A methionine on a helix sat in the middle of this binding site, where the modelled nanobody met it with both loops and framework. The target was a subtilisin inhibitor domain-containing protein from Nonomuraea. All structures and binding outcomes here were computed, and none was measured.

The target: MRTVDAQPTSTSTPTPTPTPSLAGPGTVCGEAEAANGSPAAVAVARGRADCAEALRVLRTYYRPKTAKQGSAGVATVAGWECASNSAAESMRTGRLTSCRKDGVTIVADVIP

The starting nanobody: EVQLVESGGGLVQPGGSLRLSCAASGRTDRIKQMGWFRQAPGKGRELVASIDVGSGSTYYPDSVEGRFTISRDNAKRMVYLQMNSLRAEDTAVYYCAAIKMLSRYIMEFYWGQGTQVTVSS

Numbering runs sequentially along each chain, with no antibody scheme. The methionine was target Met91, on a helix with Ala87, Ala88, Ser90 and Arg92. The binder's CDR3 also reached two target loops, one around Asn36 and one from Lys68 to Gly73. Each mutant was built on the running best and compared with it.

The first mutant was Leu102Ile+Arg104Lys, in CDR3. Leu102 had rested against target Asn36, while Arg104 grazed target Gly70 and Ser71. With this pair, predicted association improved, and both substitutions were kept. Ile102 still met Asn36 and Lys104 only brushed Gly70, while binder Glu108 left Asn36 for a hydrogen bond to target Ser38. The loop may have settled differently, but this mutant alone could not show which substitution mattered.

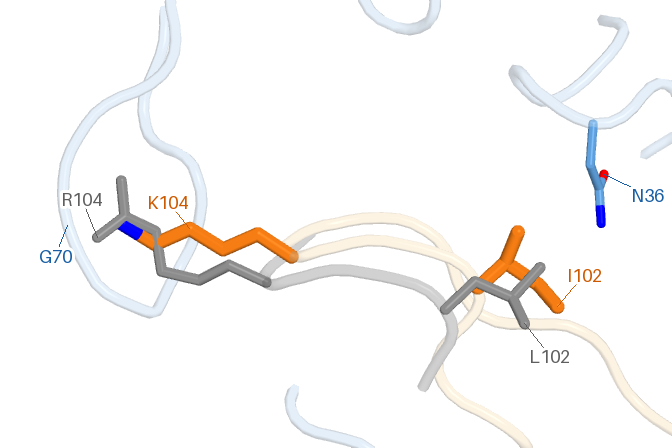
Leu102Ile+Arg104Lys beside target Asn36 and Gly70, with old side chains gray, new ones orange and target residues blue. Only one of the repeated predictions is pictured each time, with dashes for its possible hydrogen bonds; the description keeps to bonds found in a majority of the models.

Gln33Gly removed a CDR1 side chain that lay against target Ala87, Ala88 and Met91. Grafting it onto the running best tightened the modelled grip, and it was carried forward. Gly33 hardly reached Met91, but binder Ser50 now did, and binder Tyr105 gained a backbone hydrogen bond to target Ser84. The polar glutamine had probably been crowding a nonpolar stretch of helix.

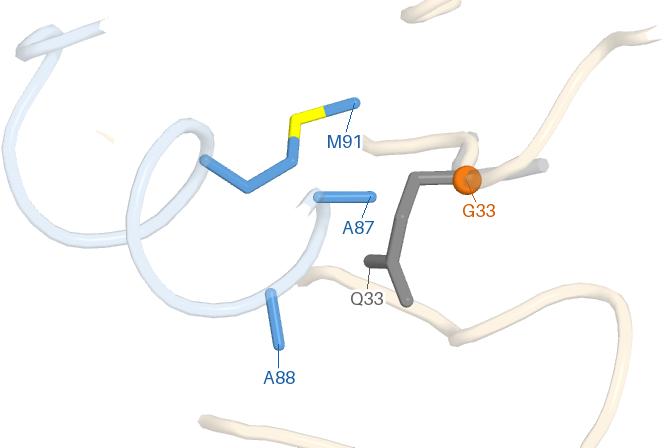
Gln33Gly beside target Ala87, Ala88 and Met91.

Gly33Asn put an amide back where glycine just skimmed target Met91. The predicted consequence was a large loss, so glycine stayed. Asn33 touched target Ala87 and Met91, but the new Ser50 contact and Tyr105 hydrogen bond vanished. Filling this space seemed to cost better interactions elsewhere.

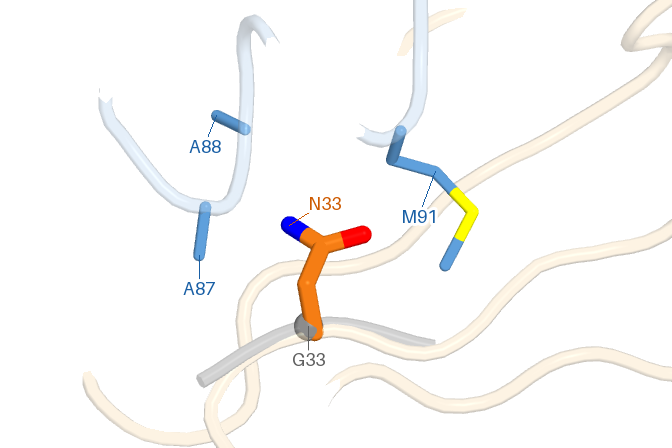
Gly33Asn beside target Ala87, Ala88 and Met91.

Ile99Thr changed a CDR3 residue that leaned on target Ala87 and Met91. Computed association deteriorated sharply, and isoleucine was retained. Thr99 reached the same partners, though binder Tyr105 lost its hydrogen bond to target Gly70. A smaller side chain bearing a hydroxyl was likely a poor match for those greasy neighbours.

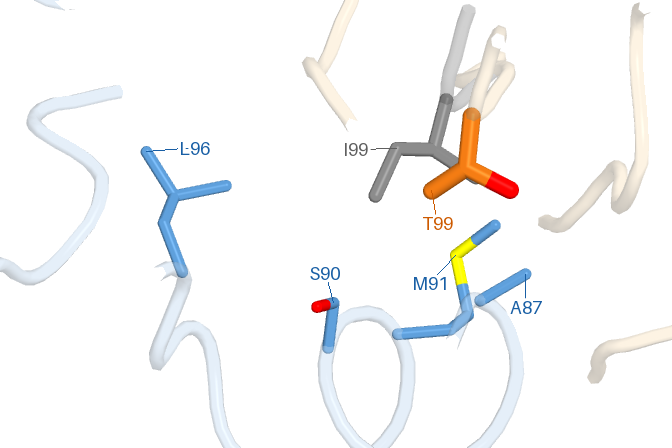
Ile99Thr among target Ala87, Ser90, Met91 and Leu96.

Tyr105Asn replaced a CDR3 tyrosine that lay against target Lys68 and Gly73 and hydrogen-bonded to Ser84 and the Gly70 backbone. The modelled grip loosened, and the mutant was dropped. Asn105 kept the Gly70 bond and touched target Ser71, but lost the rest. It was probably too short to cover the loop as the ring had.

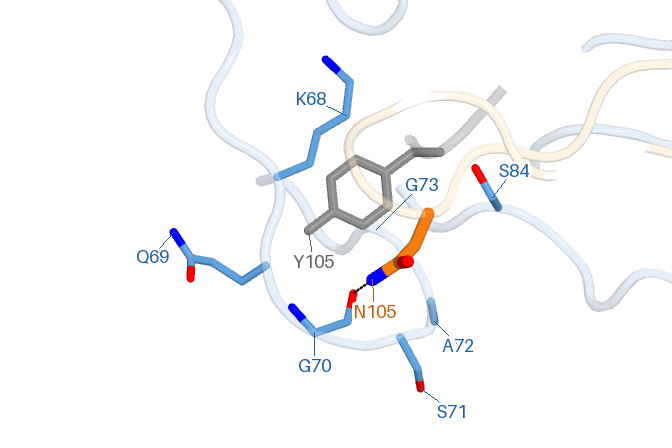
Tyr105Asn with target Lys68 through Gly73 and Ser84.

Tyr59Met swapped out a CDR2 ring that rested on target Arg92. It made little difference to predicted complex formation, so tyrosine remained. Met59 also lay against Arg92, suggesting that a long nonpolar chain could stand in for the ring.

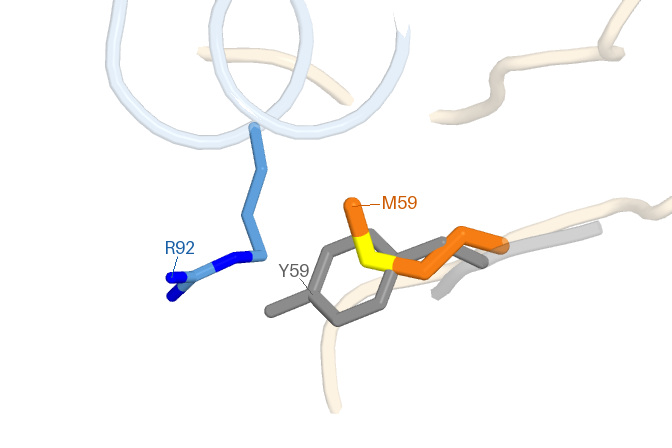
Tyr59Met beside target Arg92.

Ile99Tyr+Tyr105Leu altered both the isoleucine on target Ala87 and Met91 and the tyrosine on the target's Gly70 loop. With these substitutions, predicted association fell steeply, and neither was kept. The model could not place the binder reliably. A ring at 99 may have crowded the helix, or leucine may have served the loop poorly, but the effects could not be separated.

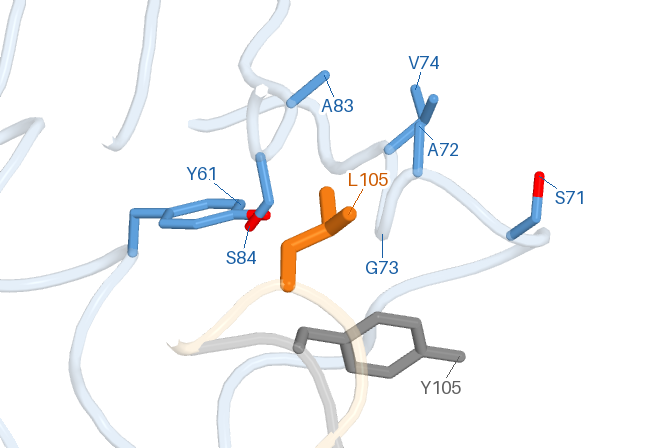
Tyr105Leu laid onto the earlier design's pose, near target Tyr61, Ser71, Gly73 and Ser84.

Glu108Ala trimmed a CDR3 side chain that touched target Ser38. It strengthened the predicted grip and joined the running best. Ala108 scarcely met Ser38, but binder Ile102 and Ile106 both reached target Ala34, and binder Tyr110 formed a hydrogen bond to target Asn36. Removing a charged group that is costly to bury may have let its neighbours settle in.

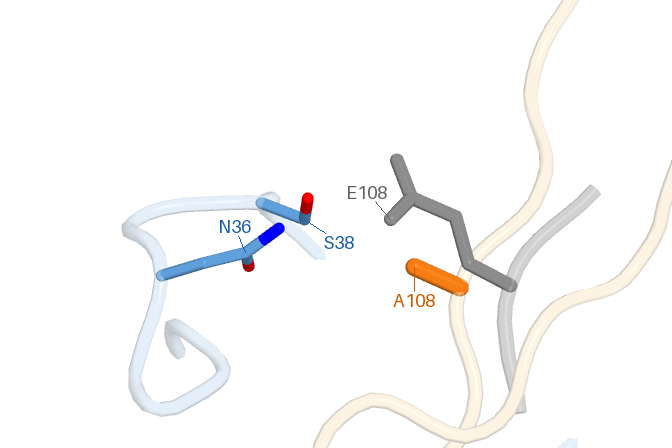
Glu108Ala beside target Asn36 and Ser38.

Tyr110Arg replaced the binder tyrosine that had just bonded to target Asn36. The computed result was a large loss, and the substitution was discarded. No dependable binding arrangement emerged, so contacts offered no explanation. A flexible, charged chain may have been unable to support the loop as the ring did.

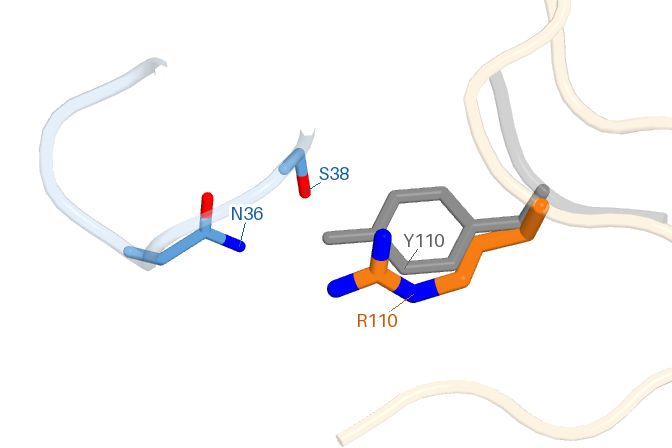
Tyr110Arg laid onto the earlier design's pose, near target Asn36 and Ser38.

Gly33Tyr introduced a ring where the binder's glycine only grazed target Met91. Predicted association deteriorated greatly, and glycine stayed again. The binder's position was too uncertain to read, but the result agreed with glutamine and asparagine: there appeared to be little room beside the helix.

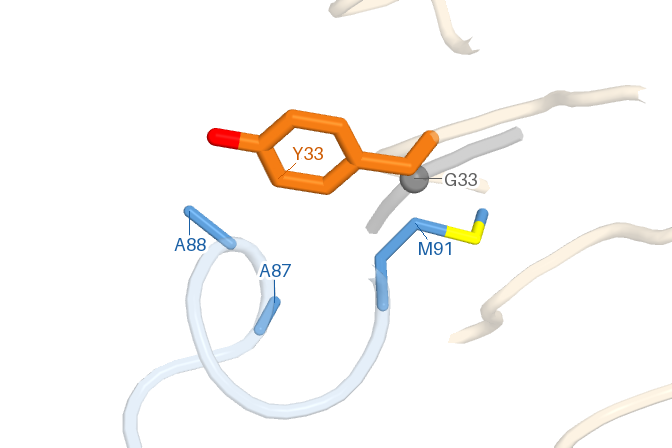
Gly33Tyr with target Ala87, Ala88 and Met91.

Ser50Met lengthened a small CDR2 residue in contact with target Met91. This weakened the modelled grip, so serine was kept. Met50 touched target Ala88 as well as Met91, so lost contacts were not the explanation. Its bulk may have hindered the helix from seating.

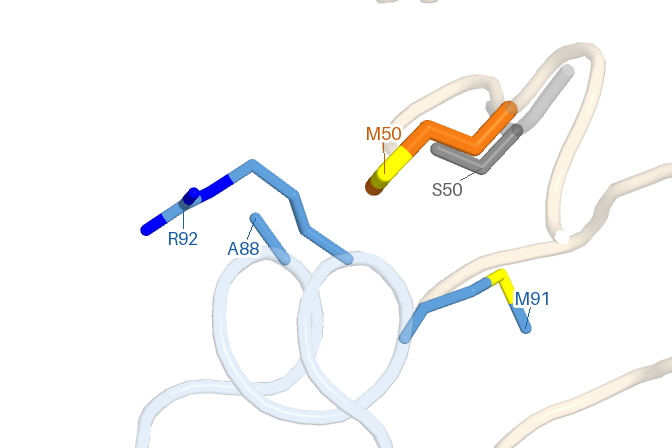
Ser50Met beside target Ala88, Met91 and Arg92.

Ile102Leu restored the binder's original residue where isoleucine touched target Ala34 and Asn36. Predicted complex formation suffered a large loss, and isoleucine stayed. Leu102 traded Ala34 for target Ala35, binder Tyr105 lost its Gly70 bond, and binder Ser50 left Met91. This reversal isolated one half of the first mutant and showed that Ile102 mattered, at least in this background. Branching next to the backbone may have helped hold CDR3 in shape.

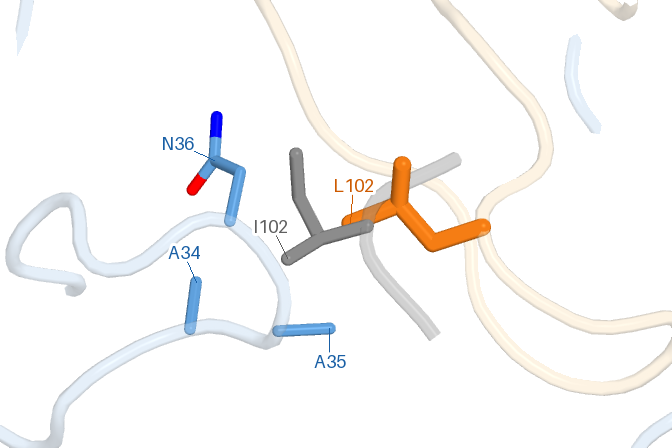
Ile102Leu beside target Ala34, Ala35 and Asn36.

Tyr105Arg replaced a binder residue that by now covered target Lys68, Gly70, Ala72 and Gly73. With arginine, computed association declined, and the mutant was set aside. Arg105 touched only target Ser71 and made neither of tyrosine's hydrogen bonds. A flat ring probably suited the exposed backbone of this glycine-rich loop better than a positive chain near Lys68.

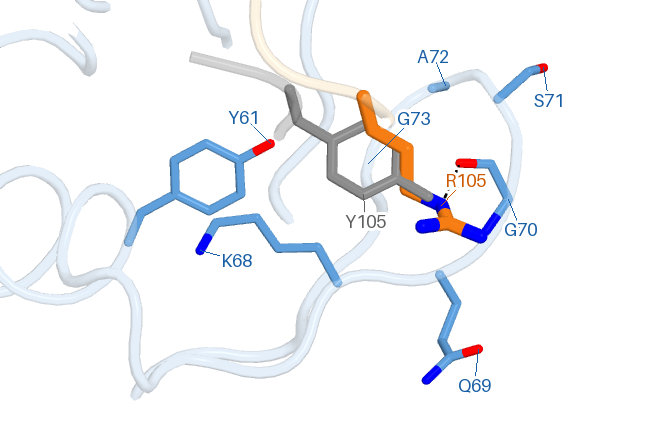
Tyr105Arg with target Tyr61 and Lys68 through Gly73.

Phe109Leu shrank a CDR3 side chain nestled among target Ser90, Met91, Leu96 and Val110. The predicted grip loosened drastically, and phenylalanine was retained. The model found no convincing placement for the mutant. Leucine is hydrophobic too, so this patch likely needed the ring's size and shape.

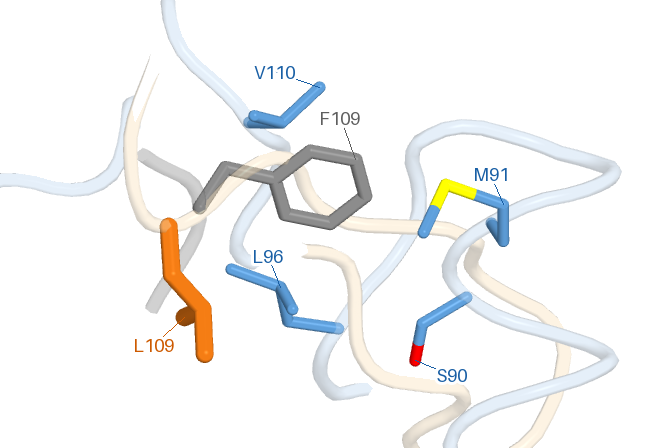
Phe109Leu laid onto the earlier design's pose, among target Ser90, Met91, Leu96 and Val110.

Ser50Asn offered a modestly larger polar residue in place of the binder serine on target Met91. Computed binding showed no real difference, and serine remained. Asn50 kept the Met91 contact, apparently being compact enough to fit where methionine had struggled.

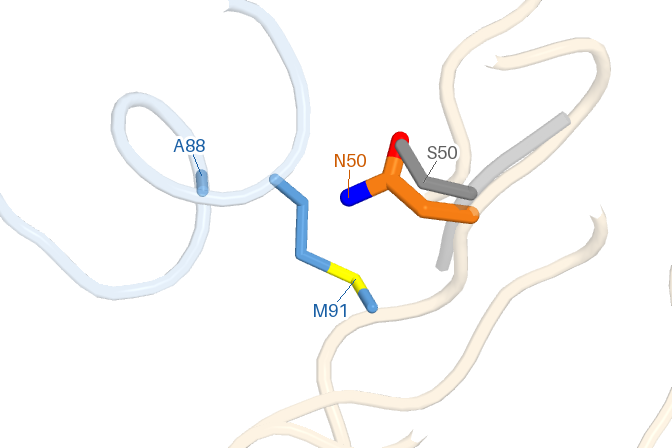
Ser50Asn beside target Ala88 and Met91.

Tyr59Val put a short, branched side chain where the binder's ring met target Arg92. Predicted association dropped sharply, so tyrosine stayed. Val59 made no consistent contact, and across the interface binder Tyr105 lost target Lys68 and its Gly70 bond. Unlike methionine, valine seemed too short to reach Arg92, which may have let the whole binder shift.

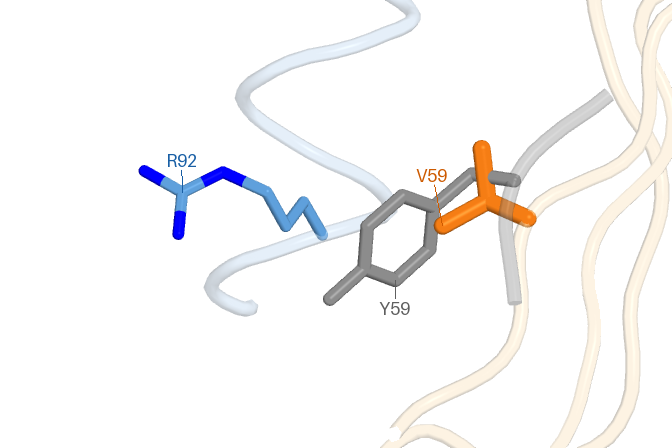
Tyr59Val with target Arg92.

Tyr59Phe removed only the hydroxyl from that same ring on target Arg92. The modelled grip was essentially unchanged, and the running best stood. Phe59 kept the contact, suggesting that reach and nonpolar surface mattered here and the hydroxyl added little.

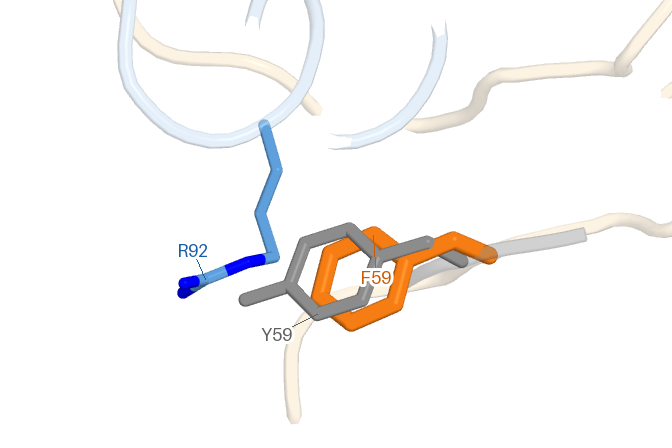
Tyr59Phe beside target Arg92.

Ile106Phe enlarged a CDR3 residue lying against target Ala34, Tyr61 and Tyr62. The predicted effect on complex formation was about neutral, and isoleucine was kept. Phe106 held both tyrosines and exchanged Ala34 for target Ala35 and Lys68, while binder Tyr105 moved its hydrogen bond from the Gly70 backbone to that of Lys68. Gains and losses seemed to cancel.

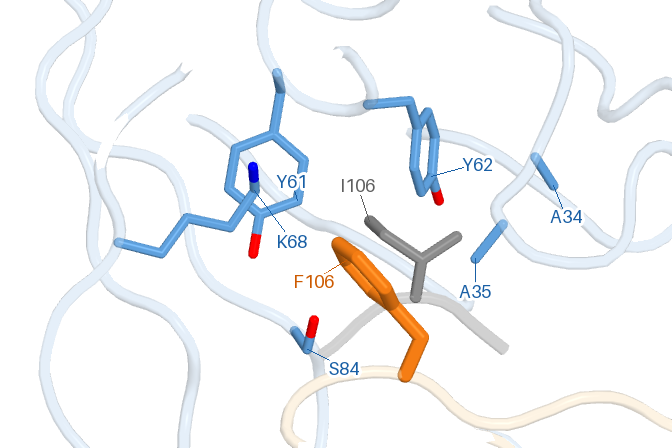
Ile106Phe among target Ala34, Ala35, Tyr61, Tyr62 and Lys68.

Tyr105Gln placed an amide where the binder's ring spanned the target loop from Lys68 to Gly73. With glutamine, predicted association weakened, and tyrosine stayed. Gln105 hydrogen-bonded to the backbones of Lys68 and Gly70 but gave up target Ala72, Gly73 and Ser84. As with asparagine, hydrogen bonds apparently could not replace the ring's broad coverage.

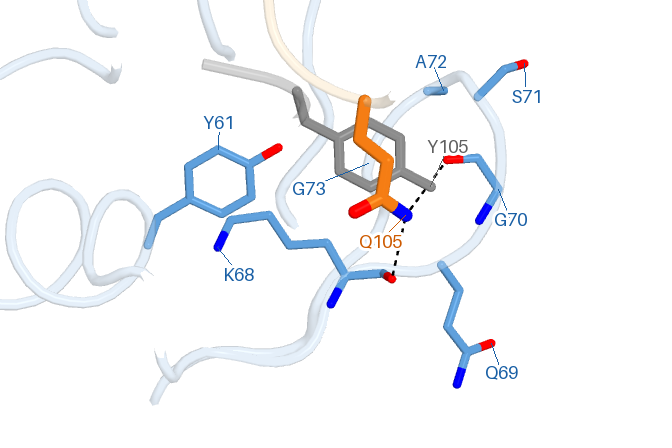
Tyr105Gln with target Tyr61 and Lys68 through Gly73.

The best design overall was Gln33Gly+Leu102Ile+Arg104Lys+Glu108Ala. It was predicted to bind far better than the starting nanobody, with a confidently modelled interface.

Its sequence: EVQLVESGGGLVQPGGSLRLSCAASGRTDRIKGMGWFRQAPGKGRELVASIDVGSGSTYYPDSVEGRFTISRDNAKRMVYLQMNSLRAEDTAVYYCAAIKMISKYIMAFYWGQGTQVTVSS

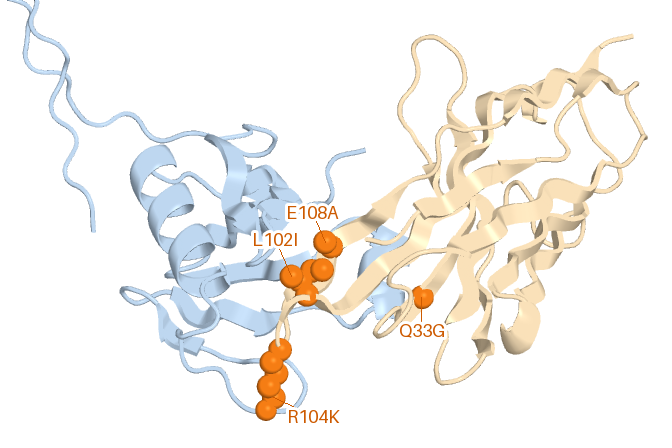
The whole final complex, with the target pale blue, the binder pale orange and side chains that differ from the start as orange spheres.

The predictions favored a close, largely hydrophobic fit around the target's Met91 helix. That meant binder Ile99 against Ala87 and Met91, the full ring of Phe109 between the helix and target Leu96 and Val110, and a side chain at 59 long enough to meet target Arg92, whether tyrosine, phenylalanine or methionine. In the binder's framework, Phe37 and Leu47 also touched Met91, and Arg45 and Trp111 met target Pro112, though none of these was varied.

Along the target's loops, the models preferred binder Tyr105 spread over Lys68 to Gly73, isoleucine over leucine at 102, and Tyr110 bonded to target Asn36. Binder position 106 accepted either isoleucine or phenylalanine against target Tyr61 and Tyr62.

They also favored leaving room on the binder, with glycine at 33, alanine at 108 and a compact serine or asparagine at 50. The things to avoid were bulk at 33 or 50, a small polar residue at 99, a short one at 59, and the loss of a ring at 105, 109 or 110.